User: What is the target, and where does the binder sit?

Target: MVLSMSRFAGKVAVVTGASSGIGAAIVEKLVENGLIVAGVARRSEIIEECAKKYAGKKGKLHAVKADMSKEEDVIRAFKWIESNLGPIHVLVNNAGYATMGGLTDGKTEEWRKTLDLNIISLCVATREAVRLMRANKVNGHIIHINSIFGHQVTTHTWNIYPASKYAVTALTETLRQELNALGCKIKITSVSPGLVATEMTTKNKNAPPDTKAFLAKLPILQPEDIADGICYALSTPEHVQVHELTIQPL

Starting binder: NFLRALVKRAIDSGGKNLIVLSMDPDDDGDVHEVKAYIPKRNFEITVTPKGEDSFTVVVKDLDSGKVYKIDIDDEVDLAILLEALQSL

Advisor: The target is a farnesol dehydrogenase-like protein from insects. Its site includes a hydrophobic patch around Phe214 and Leu218, loops bearing Met100, Trp158 and Leu195, and the stretch from Thr198 to Asn204. The binder meets it mainly with two helices and its fifth strand. The binder has 88 residues, so any higher number belongs to the target. All structures and binding outcomes here are computed, not measured.

User: Is the variant with D71Y and D77E a better binder than the starting design?

Advisor: Yes, it is predicted to be better, and both mutations carry forward. In the second helix, Asp77 hydrogen-bonds to target Thr198 and the backbone of Glu199. Glu77 keeps those bonds and adds the backbones of Thr198 and Met200, probably because its extra carbon brings the carboxylate closer. On the fifth strand, Tyr71 retains the backbone bond to Asn204 and rests against that residue instead of Lys203. Either mutation could contribute.

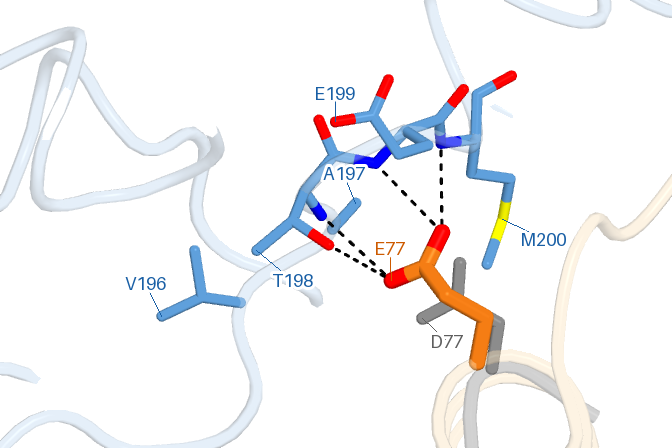
D77E beside target Val196 to Met200, with the old side chain gray, the new one orange and target residues blue. The close-ups each come from a single predicted structure, whose polar contacts are dashed; the description keeps to bonds found in a majority of the models.

User: If we make Y68H, Y71R, I80M and L81Y, do we lose affinity?

Advisor: Yes, predicted affinity falls sharply from the best design so far. No reliable bound structure emerges, so only the old contacts are known. Tyr68 lies against target Asp210, Thr211 and Phe214, Tyr71 against Asn204, Ile80 against Leu195 and Ile220, and Leu81 against Met200. Reshaping so much of this largely nonpolar surface may spoil the fit.

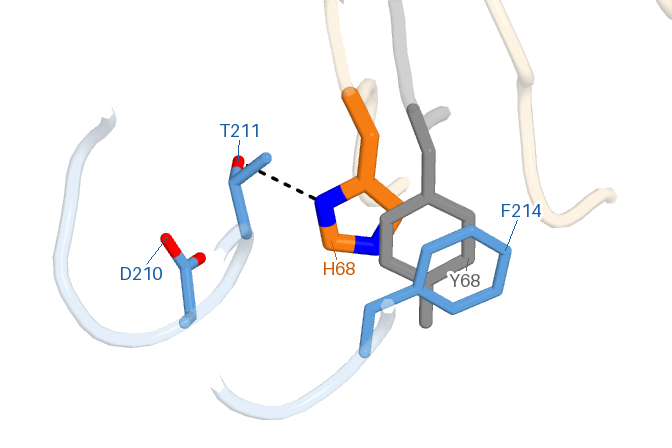
Y68H with target Asp210, Thr211 and Phe214.

User: Would a D73H and A84K variant bind less well than the best design so far?

Advisor: Yes, far less well in the prediction, which finds no convincing placement. Asp73, in a loop, forms a salt bridge with target Lys203 that histidine cannot make. Ala84 nestles against Leu218, Pro219 and Ile220, an awkward setting for a long, charged lysine. Both are plausible causes.

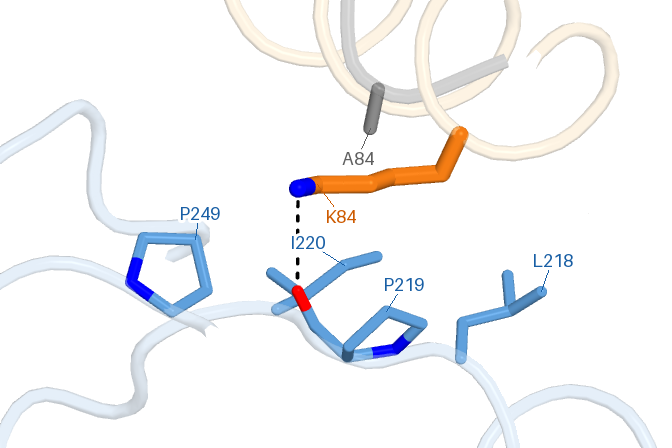
A84K with target Leu218, Pro219, Ile220 and Pro249.

User: What happens to binding if we go with Y68M, I80L and L88W?

Advisor: It is expected to get much weaker, again without a dependable model of the complex. The terminal Leu88 touches target Phe214, Leu218 and Pro219, where tryptophan may be too bulky, while Tyr68 loses its ring and Ile80 changes its branching. All the replacements are hydrophobic, which suggests that shape matters too.

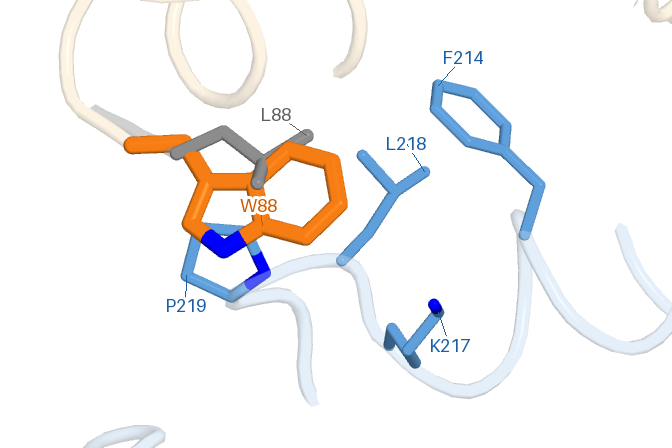
L88W with target Phe214, Lys217, Leu218 and Pro219.

User: Should I expect V59L, E77T and L88I to leave binding intact, or change it?

Advisor: Expect a large change for the worse. Leu59, on the fourth strand, still meets target Phe214 as valine does. But Thr77 merely touches Met200, giving up all of glutamate's hydrogen bonds, and Ile88 has no lasting contact with the hydrophobic patch. Binder Val76 also loses Ala98. The losses at 77 and 88 seem the likeliest causes.

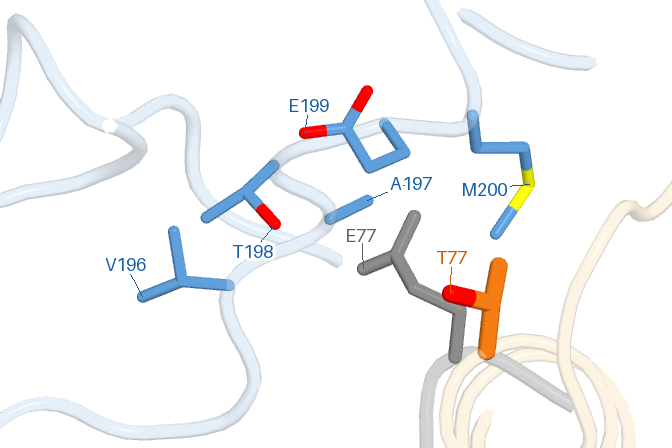
E77T beside target Val196 to Met200.

User: Does the version with Y71I and A84L beat the best design so far?

Advisor: No, it is predicted to be a poorer binder. Ile71 keeps the backbone bond to target Asn204 but loses tyrosine's packing there. Leu84 adds Leu195 to alanine's contacts, yet binder Leu88 leaves Phe214 and Arg9 leaves Gly101. The larger residue may be nudging the binder out of position.

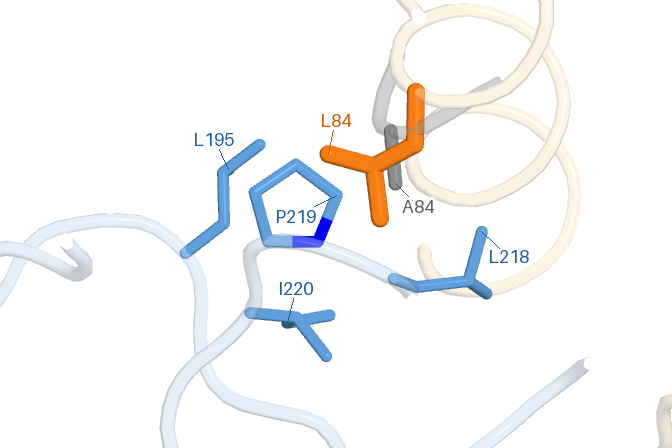
A84L with target Leu195, Leu218, Pro219 and Ile220.

User: Do we lose affinity with V59A, Y68V, I70M and V76L?

Advisor: Yes, the predicted loss is large, and the binder finds no trustworthy position. Val59, Tyr68 and Ile70 all touch target Phe214, so shrinking two and making the third more flexible probably loosens the hold on that ring. Replacing Val76, which meets Ala98 and Trp158, could also matter.

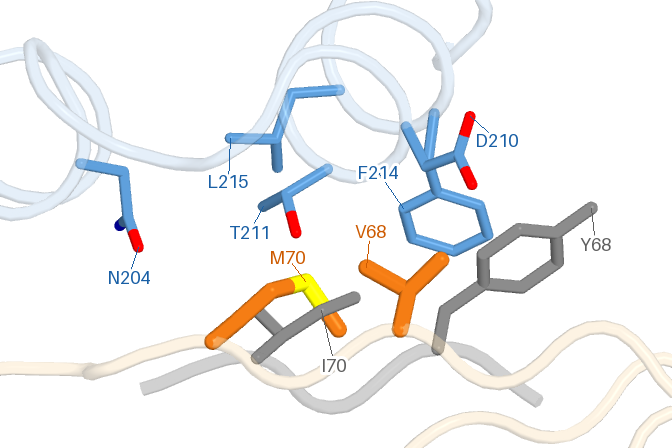
I70M and Y68V with target Asn204, Asp210, Thr211, Phe214 and Leu215.

User: Would F2Y, I80V and S87R make it bind less well?

Advisor: No, it is predicted to bind better, and this becomes the best design so far. Near the end of the second helix, Ser87 only grazes target Pro219, whereas Arg87 lies against Leu195, presumably using the nonpolar part of its long side chain. The smaller Val80 keeps isoleucine's contacts with Leu195 and Ile220, although Ala84 loses Pro219 and Ile220. Neither residue at position 2 holds the target. Arg87 offers a tempting explanation, but its effect is not isolated.

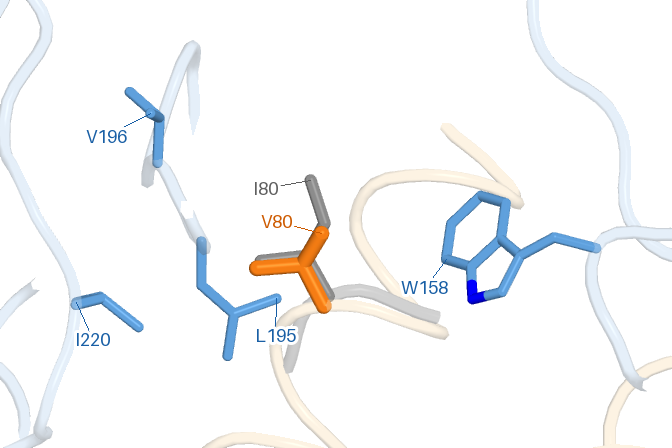
I80V with target Trp158, Leu195, Val196 and Ile220.

User: What happens with Y71D, E77D and L81I?

Advisor: Predicted binding gets weaker. Positions 71 and 77 revert to their starting residues. Asp71 keeps its backbone bond to target Asn204, but Asp77 loses the bonds to the Thr198 and Met200 backbones. Ile81 adds Leu218 to leucine's contact with Met200, apparently without compensating. This fits the idea that glutamate's reach matters.

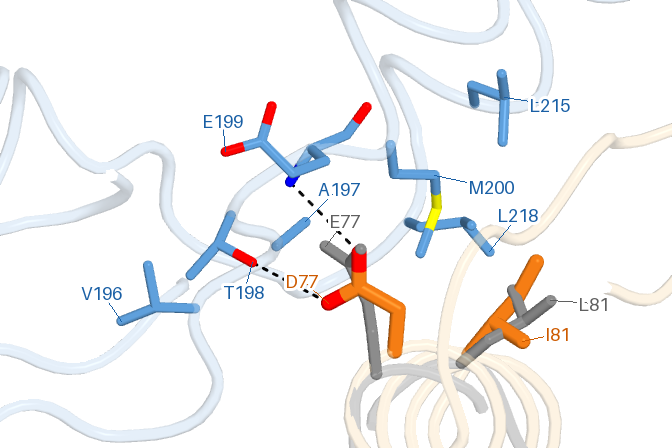
E77D and L81I with target Val196 to Met200, Leu215 and Leu218.

User: Would V76A and R87K leave binding intact?

Advisor: No, the prediction changes for the worse. Ala76 still touches target Trp158 but no longer reaches Ala98. Lys87 gives up arginine's contact with Leu195 and only brushes Pro219, so positive charge alone seems not to preserve that interaction. A new hydrogen bond from binder Ser13 to Thr157 does not appear to offset these losses.

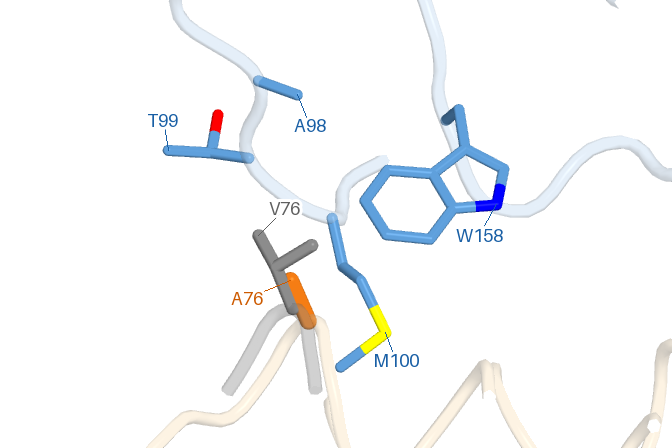
V76A with target Ala98, Thr99, Met100 and Trp158.

User: Is a variant carrying Y68N, E77A, L81N and R87F better than the best design so far?

Advisor: No, it is predicted to be far poorer, with no credible bound arrangement. Alanine cannot make Glu77's side-chain hydrogen bonds, and small, polar asparagines replace the residues covering target Phe214 and Met200. Those are likely costs, and they obscure whether Phe87 could suit Leu195.

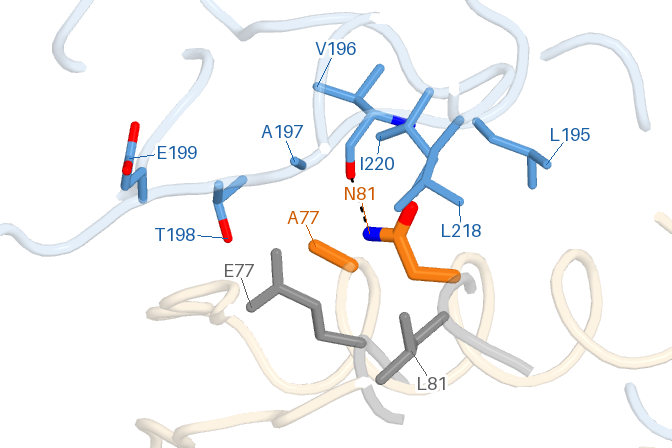
E77A and L81N with target Leu195 to Glu199, Leu218 and Ile220.

User: If we make M23Y, E33K, K69P and L85I, does affinity fall?

Advisor: No, we gain predicted affinity, and all four join the best design so far. Lys69, on the fifth strand, only skims target Asn204 and Thr211, while Pro69 makes a backbone hydrogen bond to Thr211. Proline's rigidity may hold its carbonyl in place. Ile85 meets Phe214 as leucine does, and positions 23 and 33 have no stable target contact before or after. In the first helix, Tyr2 gains Met100 and Thr157, and Ala5 gains Gly101, while elsewhere Glu83 loses Leu195 and Leu88 loses Lys217. No single mutation can take the credit.

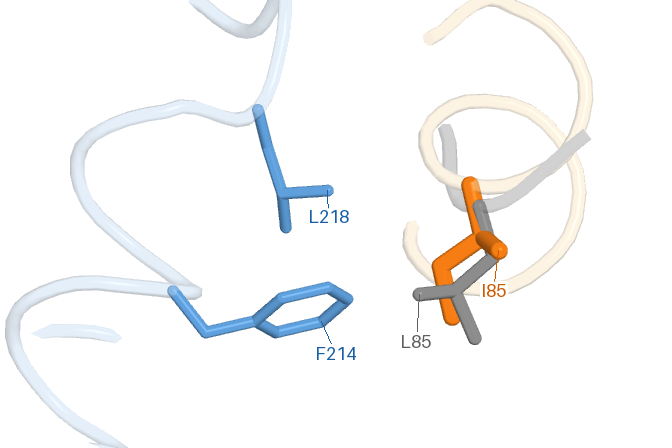
L85I with target Phe214 and Leu218.

User: Would an A5L and R9Y variant bind less well?

Advisor: No, about as well in the prediction, so neither is adopted. In the first helix, Leu5 touches target Met100 instead of alanine's Gly101 and Thr157. Tyr9 stays against His156 and Thr157, trading arginine's hydrogen bond with Thr155 for one with the Gly102 backbone. The exchanges seem to balance.

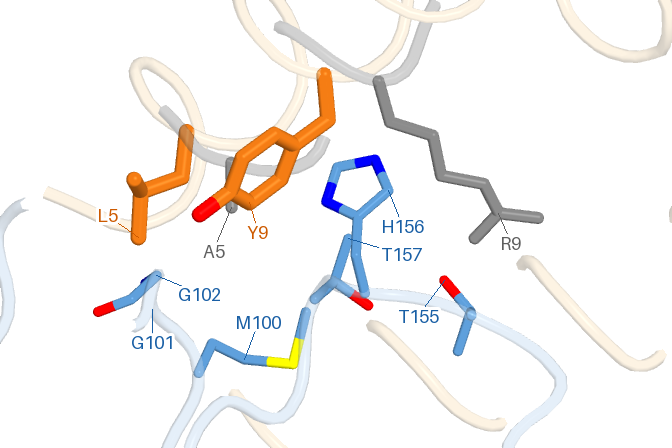
R9Y and A5L with target Met100 to Gly102 and Thr155 to Thr157.

User: What happens if we go with N1S, R9Y, N17I and S54E?

Advisor: Binding is predicted to weaken. Here Tyr9 only brushes target Met100, losing arginine's contacts with Thr155 to Thr157, and Tyr2 loses Met100 and Thr157. New contacts, including a hydrogen bond from binder Asp12 to His156, suggest the first helix shifts. Ser1 loses a faint touch on Gly101, and positions 17 and 54 remain off the interface. The contacts do not explain why Tyr9 sits differently this time.

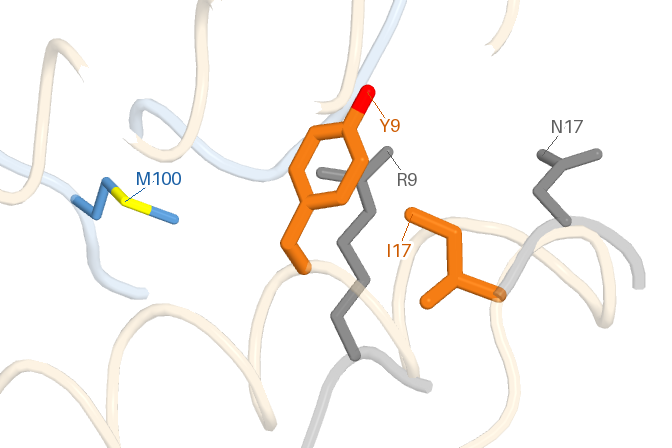
R9Y and N17I with target Met100, the old binder overlaid on the new pose.

User: Should I expect R9Y, Y71D, E77D and I85L to change binding?

Advisor: Yes, expect it to be much worse. Tyr9 keeps only target Thr157, Asp71 touches Lys203 but lacks the backbone bond to Asn204, and Asp77 makes none of glutamate's hydrogen bonds. Leu85 still meets Phe214. Several polar anchors vanish together, probably outweighing a new salt bridge from binder Lys8 to Asp105.

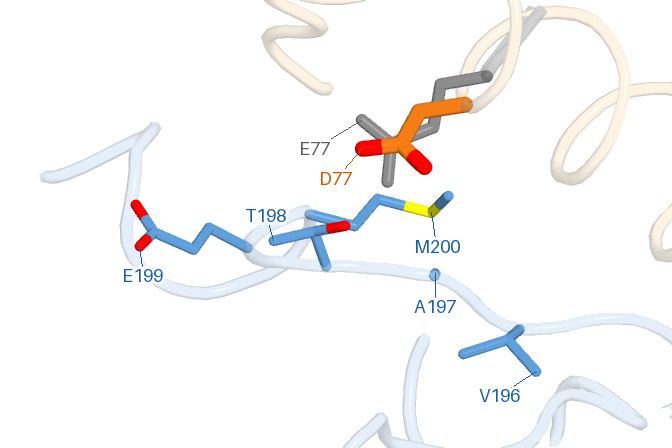
E77D beside target Val196 to Met200.

User: Which design is best overall, and what does this target want?

Advisor: The best combines F2Y, M23Y, E33K, K69P, D71Y, D77E, I80V, L85I and S87R. It is predicted to bind far better than the start, with a confidently modelled interface.

Final binder: NYLRALVKRAIDSGGKNLIVLSYDPDDDGDVHKVKAYIPKRNFEITVTPKGEDSFTVVVKDLDSGKVYPIYIDDEVELAVLLEAIQRL

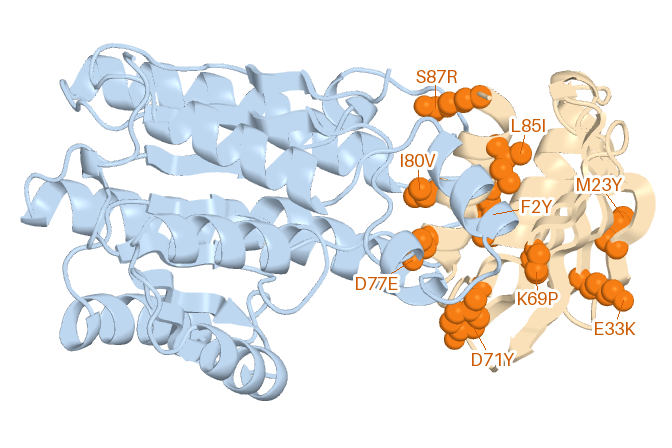
The whole final complex, with the target pale blue, the binder pale orange and side chains that differ from the start as orange spheres.

The predictions favor a snug hydrophobic surround for target Phe214, supplied by binder Phe43, Val59, Tyr68, Ile70, Ile85 and Leu88. Along the second helix, they favor modest nonpolar side chains: Val76 and Val80 by Trp158, Leu81 by Met200 and a small Ala84 by Leu218, with the long Arg87 reaching Leu195.

The favored polar anchors are Glu77 for the backbone of target Thr198 to Met200, Asp73 for Lys203, and the backbones of Pro69 and Tyr71 for Thr211 and Asn204. In the first helix, Arg4 pairs with Asp105 and Arg9 bonds to Thr155, though tyrosine at 9 is tolerated alongside Leu5.

The predictions argue against shortening Glu77, enlarging Ala84, or replacing Tyr68 or Leu88. Since every variant combines mutations, these preferences for individual positions remain inferences.